Designing a minibinder against PemK

The target is the growth inhibitor PemK from Ralstonia.

Target sequence: MKKQGKSVVIQAISSVAQSPAEGEIWWISLDPTKGHEQNGWRPIVVVSPGNFNDAAGRLIAVPCTTKAAPPGTHRAQLQVQLAETPEPTYAMPDQVRVLDWKEHKAQFRGQRATSAELDAIRERLKVLQGIQ

Starting binder sequence: SERERRRELAREELDAVHRAIENIFAPVAGDSAEEIRRLRASIDRKLRAFRRAYRAFLSGDEEAYAAFLTLLVQLEMSLMVLFSAYERERRRRQ

Predicted complex (target, then binder):
């Protein structure tokens, strides 16, 4: 008797099996409303390496906004504009945070920061950490 | 309550940091490169400050929660740097 049923062989791999990697732009829900409302999904730039993220179960993220800071301000100097997003998007290194990426249902949509953009974000993080 | 939730989250973050340290440090026992020793010493200092903020928060100092969150980010960044140094040293030995 030949069985073609899914109960026999198929190890279905979930649609997301990879740890977020440095430079990738992932989308997360940072502030879910209780009960009945969708908060917007928000892009974040992953700044910690994938092997660290996999080992730690956590990652270091820089959230992004679509609101450019006013030109000439310190906020504008800290923002890093990302090229590979469908809307104007600015990483905010001063809002860096630690995330459990499994609990936040993070989604990868194929977008990445360029090497130059990631380096710019890292340079701002170095300065911000030294000031603290 | 909000306070109770913050206490539970803080406990979970403290435990998560301890687990990350165990997972990262266990493979680099014994003879360590000078860079790794320096990074571990720096992490130990940050970890002590992190624990102090935690205890202050639990004792009722609500402003210590902000310090706790700031130290959490700093500590995670330091653990990332240590992990990278460990990976370089491990590759060197192969």
């Amino acid at each position: 008797m030949k069985k073609q049923g899914k109960s026999v062989v198929i190890q279905a791999i979930s649609s997301v099996a990879q740890s977020p990697a440095e430079g990738e732009i992932w989308w997360i829900s940072l502030d879910p409303t209780k009960g009945h409302e969708q908060n917007g999904w928000r892009p974040i730039v992953v700044v910690s390496p994938g092997n660290f993220n996999d080992a730690a179960g956590r990652l270091i993220a820089v959230p992004c906004t679509t609101k450019a800071a006013p030109p000439g301000t310190h906020r504008a100097q800290l923002q890093v504009q990302l090229a590979e997003t469908p809307e104007p998007t600015y990483a905010m290194p001063d809002q860096v945070r630690v995330l459990d990426w499994k609990e936040h249902k993070a989604q990868f949509r194929g977008q990445r920061a360029t090497s130059a953009e990631l380096d710019a974000i890292r340079e701002r993080l170095k300065v911000l950490q030294g000031i603290q | 309550s909000e306070r109770e939730r913050r206490r539970e989250l803080a406990r979970e973050e403290l435990d998560a940091v301890h687990r990350a340290i165990e997972n990262i440090f266990a493979p680099v026992a014994g003879d360590s490169a000078e860079e790794i020793r320096r990074l571990r010493a720096s992490i130990d200092r940050k970890l002590r400050a992190f624990r102090r903020a935690y205890r202050a928060f639990l004792s009722g100092d609500e402003e210590a929660y902000a310090a706790f969150l700031t130290l959490l980010v700093q500590l995670e960044m330091s653990l990332m740097v240590l992990f990278s140094a460990y990976e370089r040293e491990r590759r060197r030995r192969q």

Every verdict on binding here is computed from structures that are themselves predicted, and nothing is measured.

The first step makes the replacements E76K and L79H in helix 3 of the binder. E76 forms a salt bridge with the target's R58 and lies against its F52, I60 and V98, while L79 also rests on F52. The variant ranks far lower, so the starting design remains the template. The model cannot place the variant with confidence. Lysine would bring a positive charge near R58, and histidine would make the contact with F52 more polar, so either could be responsible.

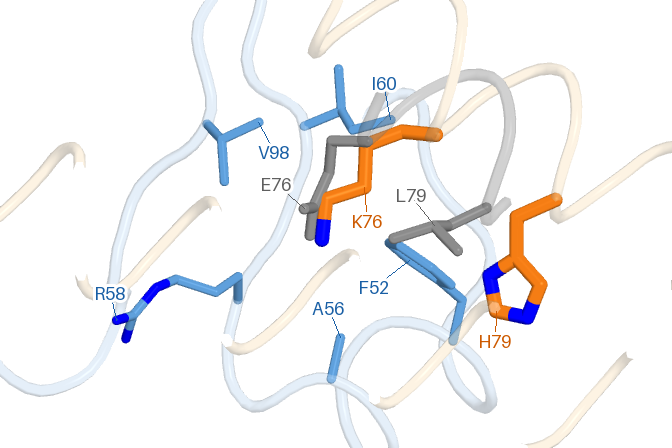
E76K and L79H near the target's F52, R58 and I60, with old side chains in gray, new ones in orange and target residues in blue. Only one of the repeated predictions is pictured each time, with dashes for its possible hydrogen bonds; the text counts only contacts that most of the models share.

Next come L9E and M80A. L9, in helix 1, has no lasting contact with the target, whereas M80, in helix 3, spans the target's S48, P49, F52 and I60. The rank is about the same, and the template is unchanged. E9 stays clear of the target, and A80 keeps only F52. The long reach of methionine appears dispensable here, a reminder that a well-connected residue need not be essential.

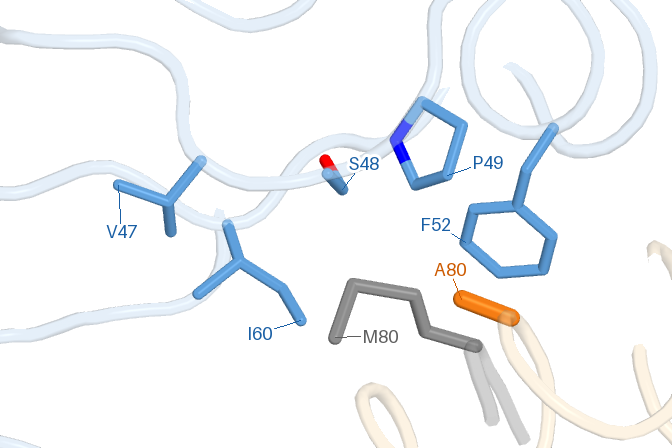
M80A beside the target's S48, P49, F52 and I60.

The following step pairs E13F in helix 1 with L72Y in helix 3. E13 makes a salt bridge to the target's R58, and L72 only grazes R58 and V98. By the model, this design is less likely to bind, and it is set aside. Y72 settles against V98, but F13 finds no steady partner. Binder I24 gains the target's F52, while V73 loses V96 and E76 loses F52. The aromatic rings seem to give back less than the rearrangement costs.

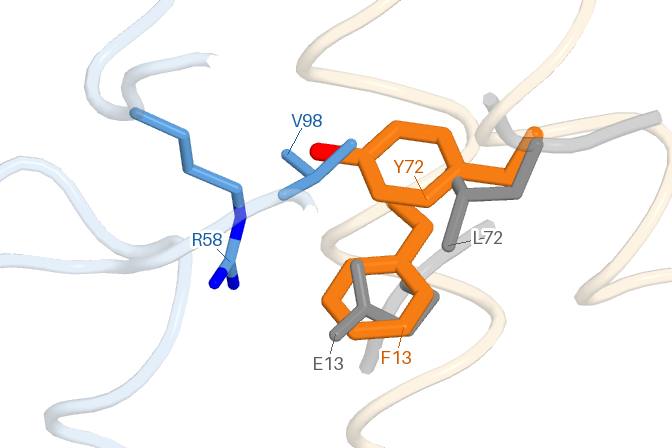
L72Y and E13F with the target's R58 and V98.

A16W and V73M enlarge a side chain on each of these helices. A16 brushes the target's R58, and V73 sits against its V96. The result ranks far lower and is dropped. No reliable binding arrangement emerges, perhaps because tryptophan or methionine needs more room than the interface offers.

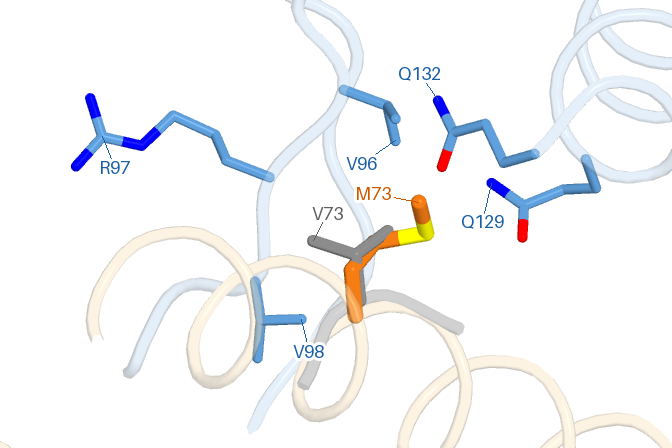
V73M, laid onto the template's pose, near the target's V96, R97 and V98.

E13H and E76A replace both glutamates that pair with the target's R58, with E76 also lying against F52, I60 and V98. The model finds this variant far more likely to bind, and it becomes the template. H13 lightly touches R58 and V98, and A76 rests on I60. Elsewhere, binder E12 gains a hydrogen bond to R58 involving the backbone and A20 meets the target's A56, although binder R19 now lies near the like charge of R58.

Burying a carboxylate among nonpolar residues is costly, so alanine may suit position 76 better even without a salt bridge. The two replacements come together, however, and neither can claim the gain alone.

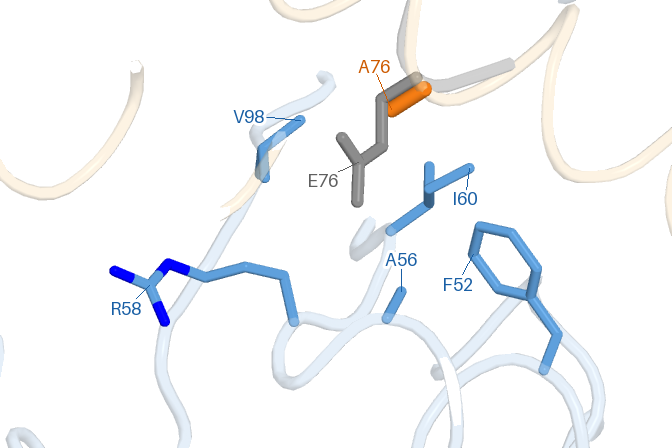
E76A among the target's F52, R58, I60 and V98.

The next replacements are H13F and F83I. H13 has its light contact with the target's R58 and V98, and F83, in helix 3, covers N51, F52 and A55 on a target helix. The design ranks much lower and is not kept. Its placement is uncertain. Isoleucine lacks the broad ring that covers this patch, but phenylalanine at 13 has now appeared in two losing variants and may share the blame.

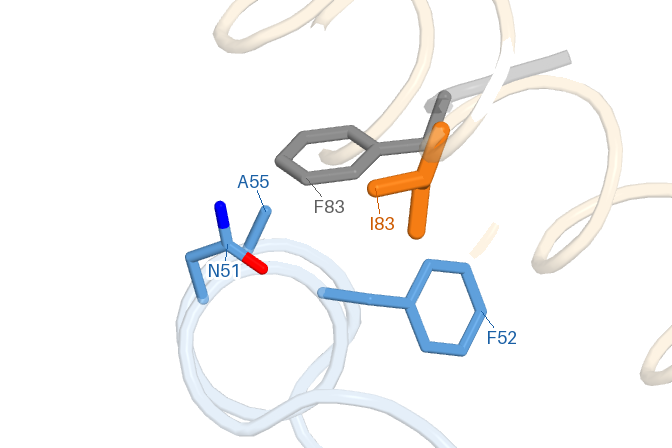
F83I, laid onto the template's pose, beside the target's N51, F52 and A55.

L72M, V73Y and F83N all fall in helix 3. L72 leans on the target's V98, V73 on V96, and F83 on N51, F52 and A55. Binding becomes far less likely in the model, so the template stands. With no trustworthy pose to inspect, plausible causes include crowding by tyrosine and the loss of nonpolar surface when asparagine replaces phenylalanine.

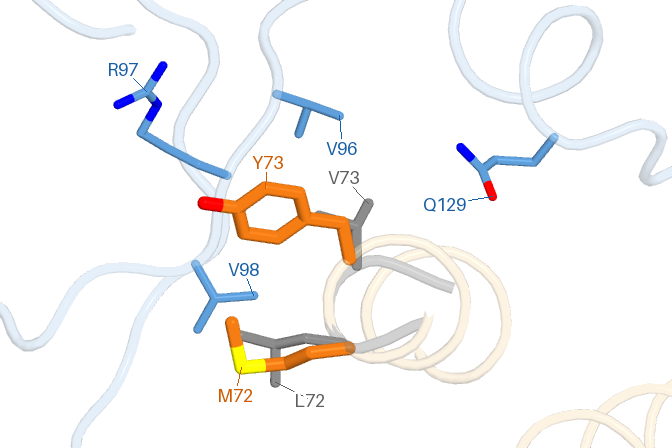
V73Y and L72M near the target's V96, R97, V98 and Q129.

V73I and M77L keep both sites hydrophobic. V73 contacts the target's V96, and M77, one turn along helix 3, contacts L125, Q129 and I131. The pair ranks far below the template and is discarded. I73 touches V96 and V98, while L77 reaches I60, V96, L125 and Q129 but misses I131. Binder M80 picks up the target's V47, and E12 loses its hydrogen bond to R58. These contacts do not readily explain so large a fall.

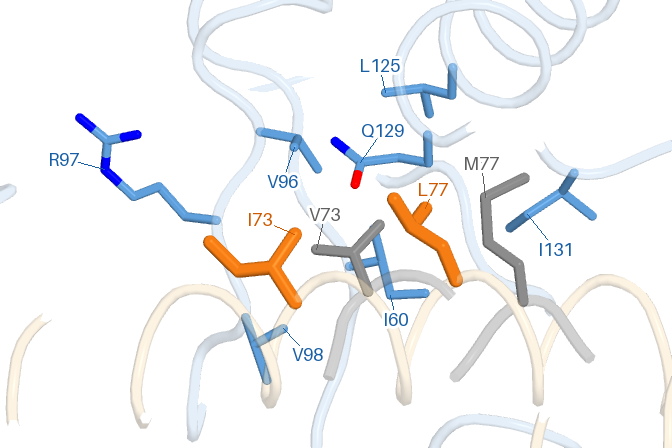
M77L and V73I with the target's I60, V96, V98, L125, Q129 and I131.

Another step combines E12W, V73F and A76M. E12, in helix 1, has the hydrogen bond to the target's R58, V73 lies against V96, and A76 against I60. The model rates this design much less likely to bind, and it goes no further. It has no dependable pose. All three side chains grow, and the added bulk may hold the binder's helices away from the target.

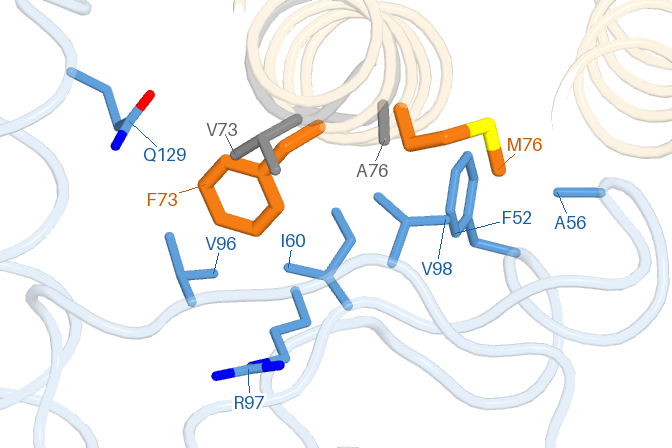
V73F and A76M, laid onto the template's pose, near the target's F52, I60, V96 and V98.

Q74R and M77F follow, both in helix 3. Q74 just reaches the target's Q129, and M77 lies against L125, Q129 and I131. This variant ranks higher and takes over as the template. R74 still only skims Q129. F77 keeps the methionine's partners and adds I60 and V96, while binder M80 gives up I60. The ring plausibly fills the largely nonpolar space between the target's strand and helix, though a contribution from R74 cannot be excluded.

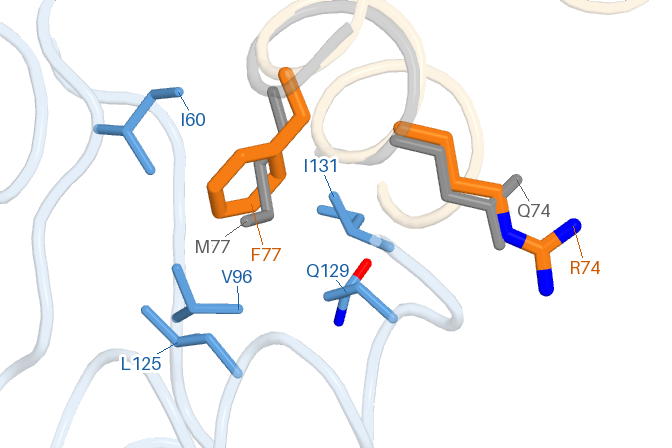
M77F and Q74R beside the target's I60, V96, L125, Q129 and I131.

In helix 1, A20K and I24T replace residues resting on the target's A56 and F52, respectively. The rank falls a long way, and the template is retained. The model finds no convincing fit. Lysine would put a long, positive side chain into a close contact near the target's R58, and threonine would offer F52 less nonpolar surface.

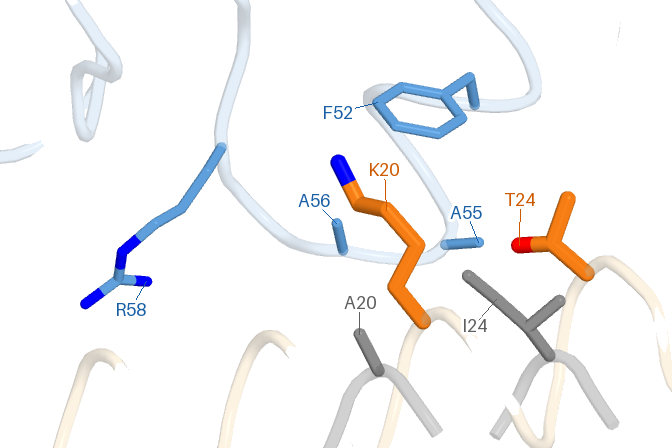
A20K and I24T near the target's F52, A55, A56 and R58.

R5L and R74E each remove an arginine. R5, early in helix 1, has no steady partner, and R74 skims the target's Q129. By the model, the design is far less likely to bind, and it is rejected. The binder shifts, with L5 brushing T33 and E74 lying against Q129. Binder E12, H13 and A16 gain the target's H104, R97 and V98, respectively, but A16 loses R58, A20 loses A56, and V73 loses R97. The new position seems poorer, although the contacts do not show why these peripheral replacements move the binder.

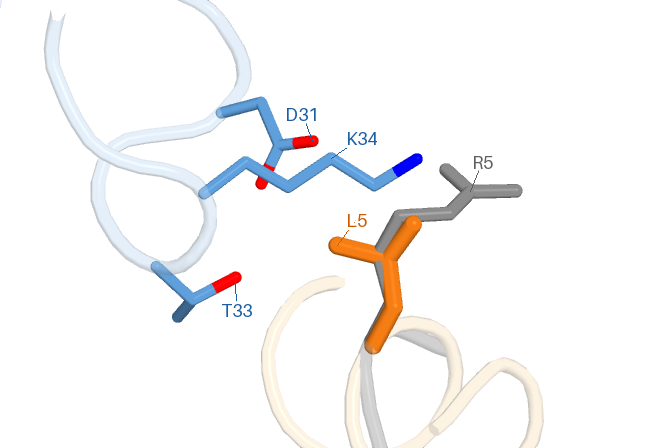
R5L near the target's D31, T33 and K34, with the old binder laid onto the new pose.

The next step tries L72I and F83L. L72 rests on the target's V98, and F83 on N51, F52 and A55. It ranks far lower, leaving the template in place. No pose is predicted with confidence. Both replacements stay hydrophobic, so shape probably matters: leucine lacks the flat ring, and isoleucine branches close to the backbone and is less suited to a helix than the leucine it replaces.

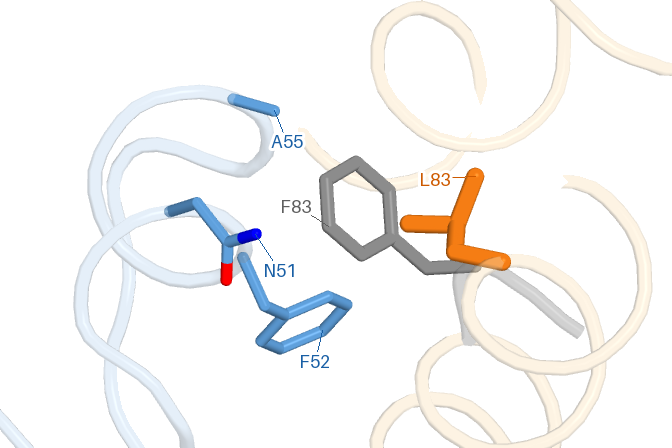
F83L, laid onto the template's pose, beside the target's N51, F52 and A55.

V17A, A20S and L72E arrive together. V17, in helix 1, has no regular contact, A20 sits against the target's A56, and L72 against V98. The design is more likely to bind, by the model, and is adopted as the template. A17 grazes R58. S20 stays against A56 and hydrogen-bonds to its backbone, while E72 keeps V98 and forms a salt bridge with R58. Binder A76 gains V98, F77 loses V96, and R19 no longer sits close to R58.

Serine appears small enough to add a polar bond without crowding. Position 72 may also let a glutamate reach R58 with less burial than position 76 demands. The share of each replacement is unresolved.

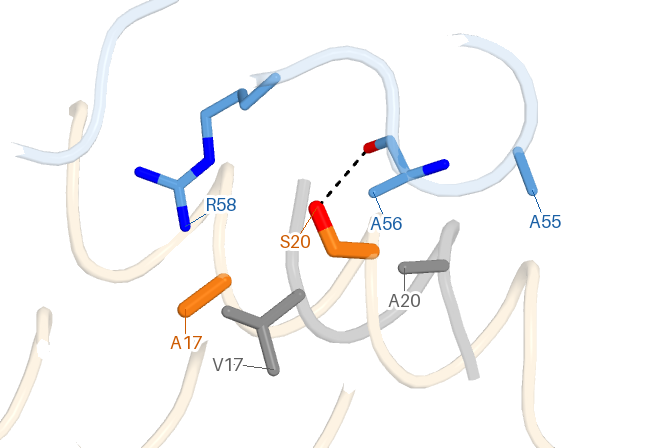
A20S and V17A beside the target's A55, A56 and R58.

Then come R5G, A16L and F83L. R5 now brushes the target's T33, A16 lies against R58, and F83 covers N51, F52 and A55. This combination ranks far lower and is not carried forward. The binder moves: G5 has no steady contact, L16 meets V98, and L83 keeps N51 and F52 but loses A55. Binder I24 also loses A55, A76 loses V98, and the salt bridge from E72 to R58 disappears. The larger residue at 16 may displace the helices, compounding the loss of the ring at 83.

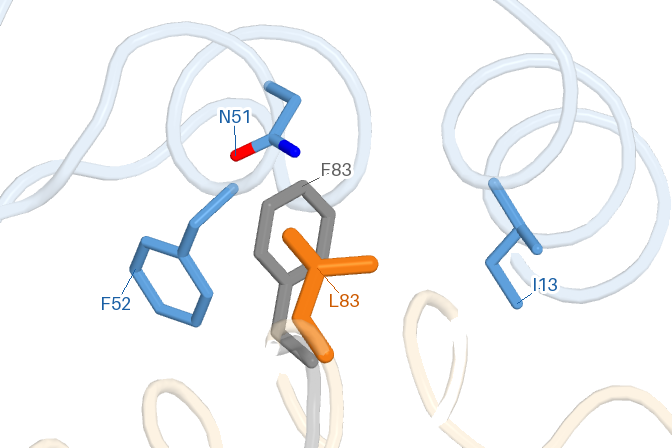
F83L near the target's I13, N51 and F52, with the old binder laid onto the new pose.

A16R, A76N and M80K put polar side chains at nonpolar positions. A16 contacts the target's R58, A76 its I60 and V98, and M80 its S48, P49 and F52. Predicted binding is far less likely, and the template holds. The model cannot settle on a placement. Arginine could repel R58, while asparagine and lysine would probably shed water without finding good polar partners. Tolerating alanine at 80 need not mean tolerating a charge.

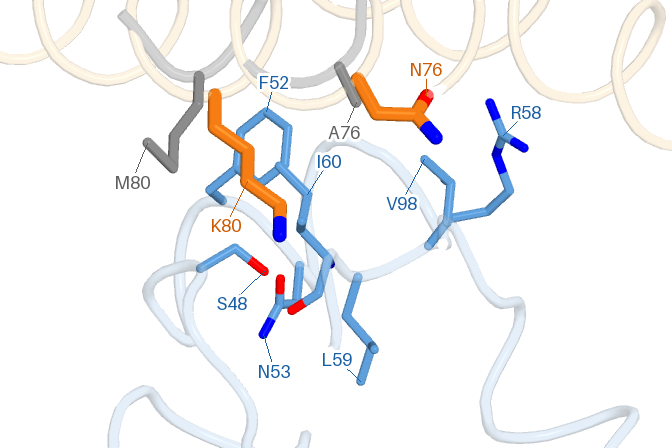
M80K and A76N, laid onto the template's pose, near the target's S48, F52, I60 and V98.

R5E and E72K each reverse a charge. R5 lightly touches the target's T33, and E72 pairs with R58 while resting on V98. The variant ranks much lower and is left behind. It yields no credible pose. Lysine at 72 would turn attraction to R58 into repulsion, the most direct explanation, though every variant replacing R5 has also fared poorly.

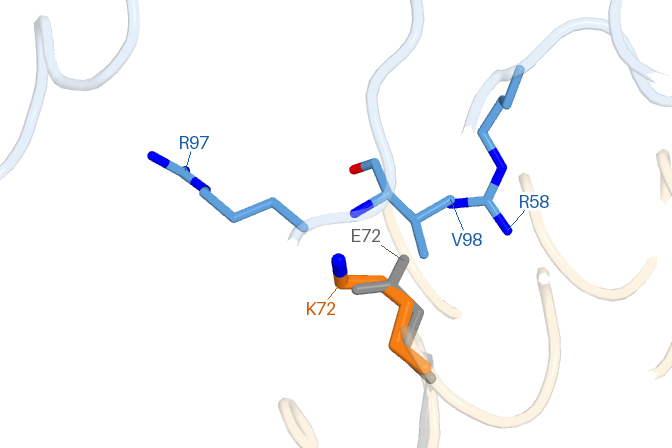
E72K, laid onto the template's pose, near the target's R58, R97 and V98.

The best design carries E13H, V17A, A20S, L72E, Q74R, A76A's small side chain in place of E76, and M77F. It ranks far higher than the start, and its interface is predicted with confidence.

Final binder sequence: SERERRRELAREHLDAAHRSIENIFAPVAGDSAEEIRRLRASIDRKLRAFRRAYRAFLSGDEEAYAAFLTLEVRLAFSLMVLFSAYERERRRRQ

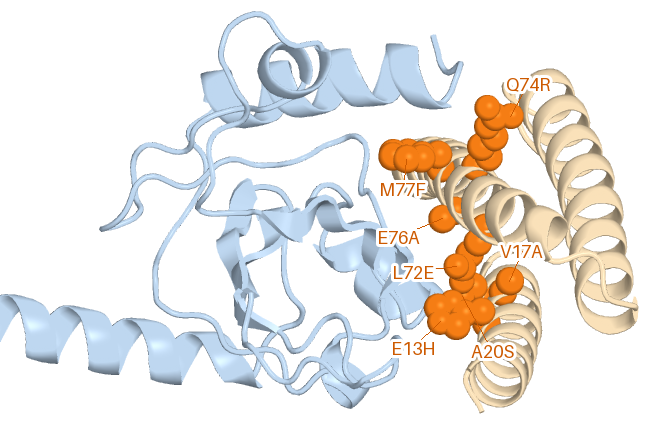
The final complex, with the target in pale blue, the binder in pale orange and side chains that differ from the start as orange spheres.

The predictions favor a nonpolar face on binder helix 3 with closely matched side-chain sizes. Alanine at 76 suits the target's I60 and V98, and phenylalanine at 77 suits I60, Q129 and I131. Valine at 73 fits against V96, R97 and Q129, and every variant enlarging it ranks far lower. The target's F52 is surrounded by binder I24, L79, M80 and F83. Position 80 appears to accept alanine, whereas every variant lacking the ring at 83 does poorly.

Around this core, the model favors glutamate at 72 and alanine at 16 beside the target's R58, with binder S20 and N23 hydrogen-bonding to the backbone of the target's A56 and A55, respectively. It disfavors bulk at 16, 73 and 76, positive charges facing R58, and charged or polar groups buried in the nonpolar face. Since every step combines replacements, these preferences are inferences from groups of changes.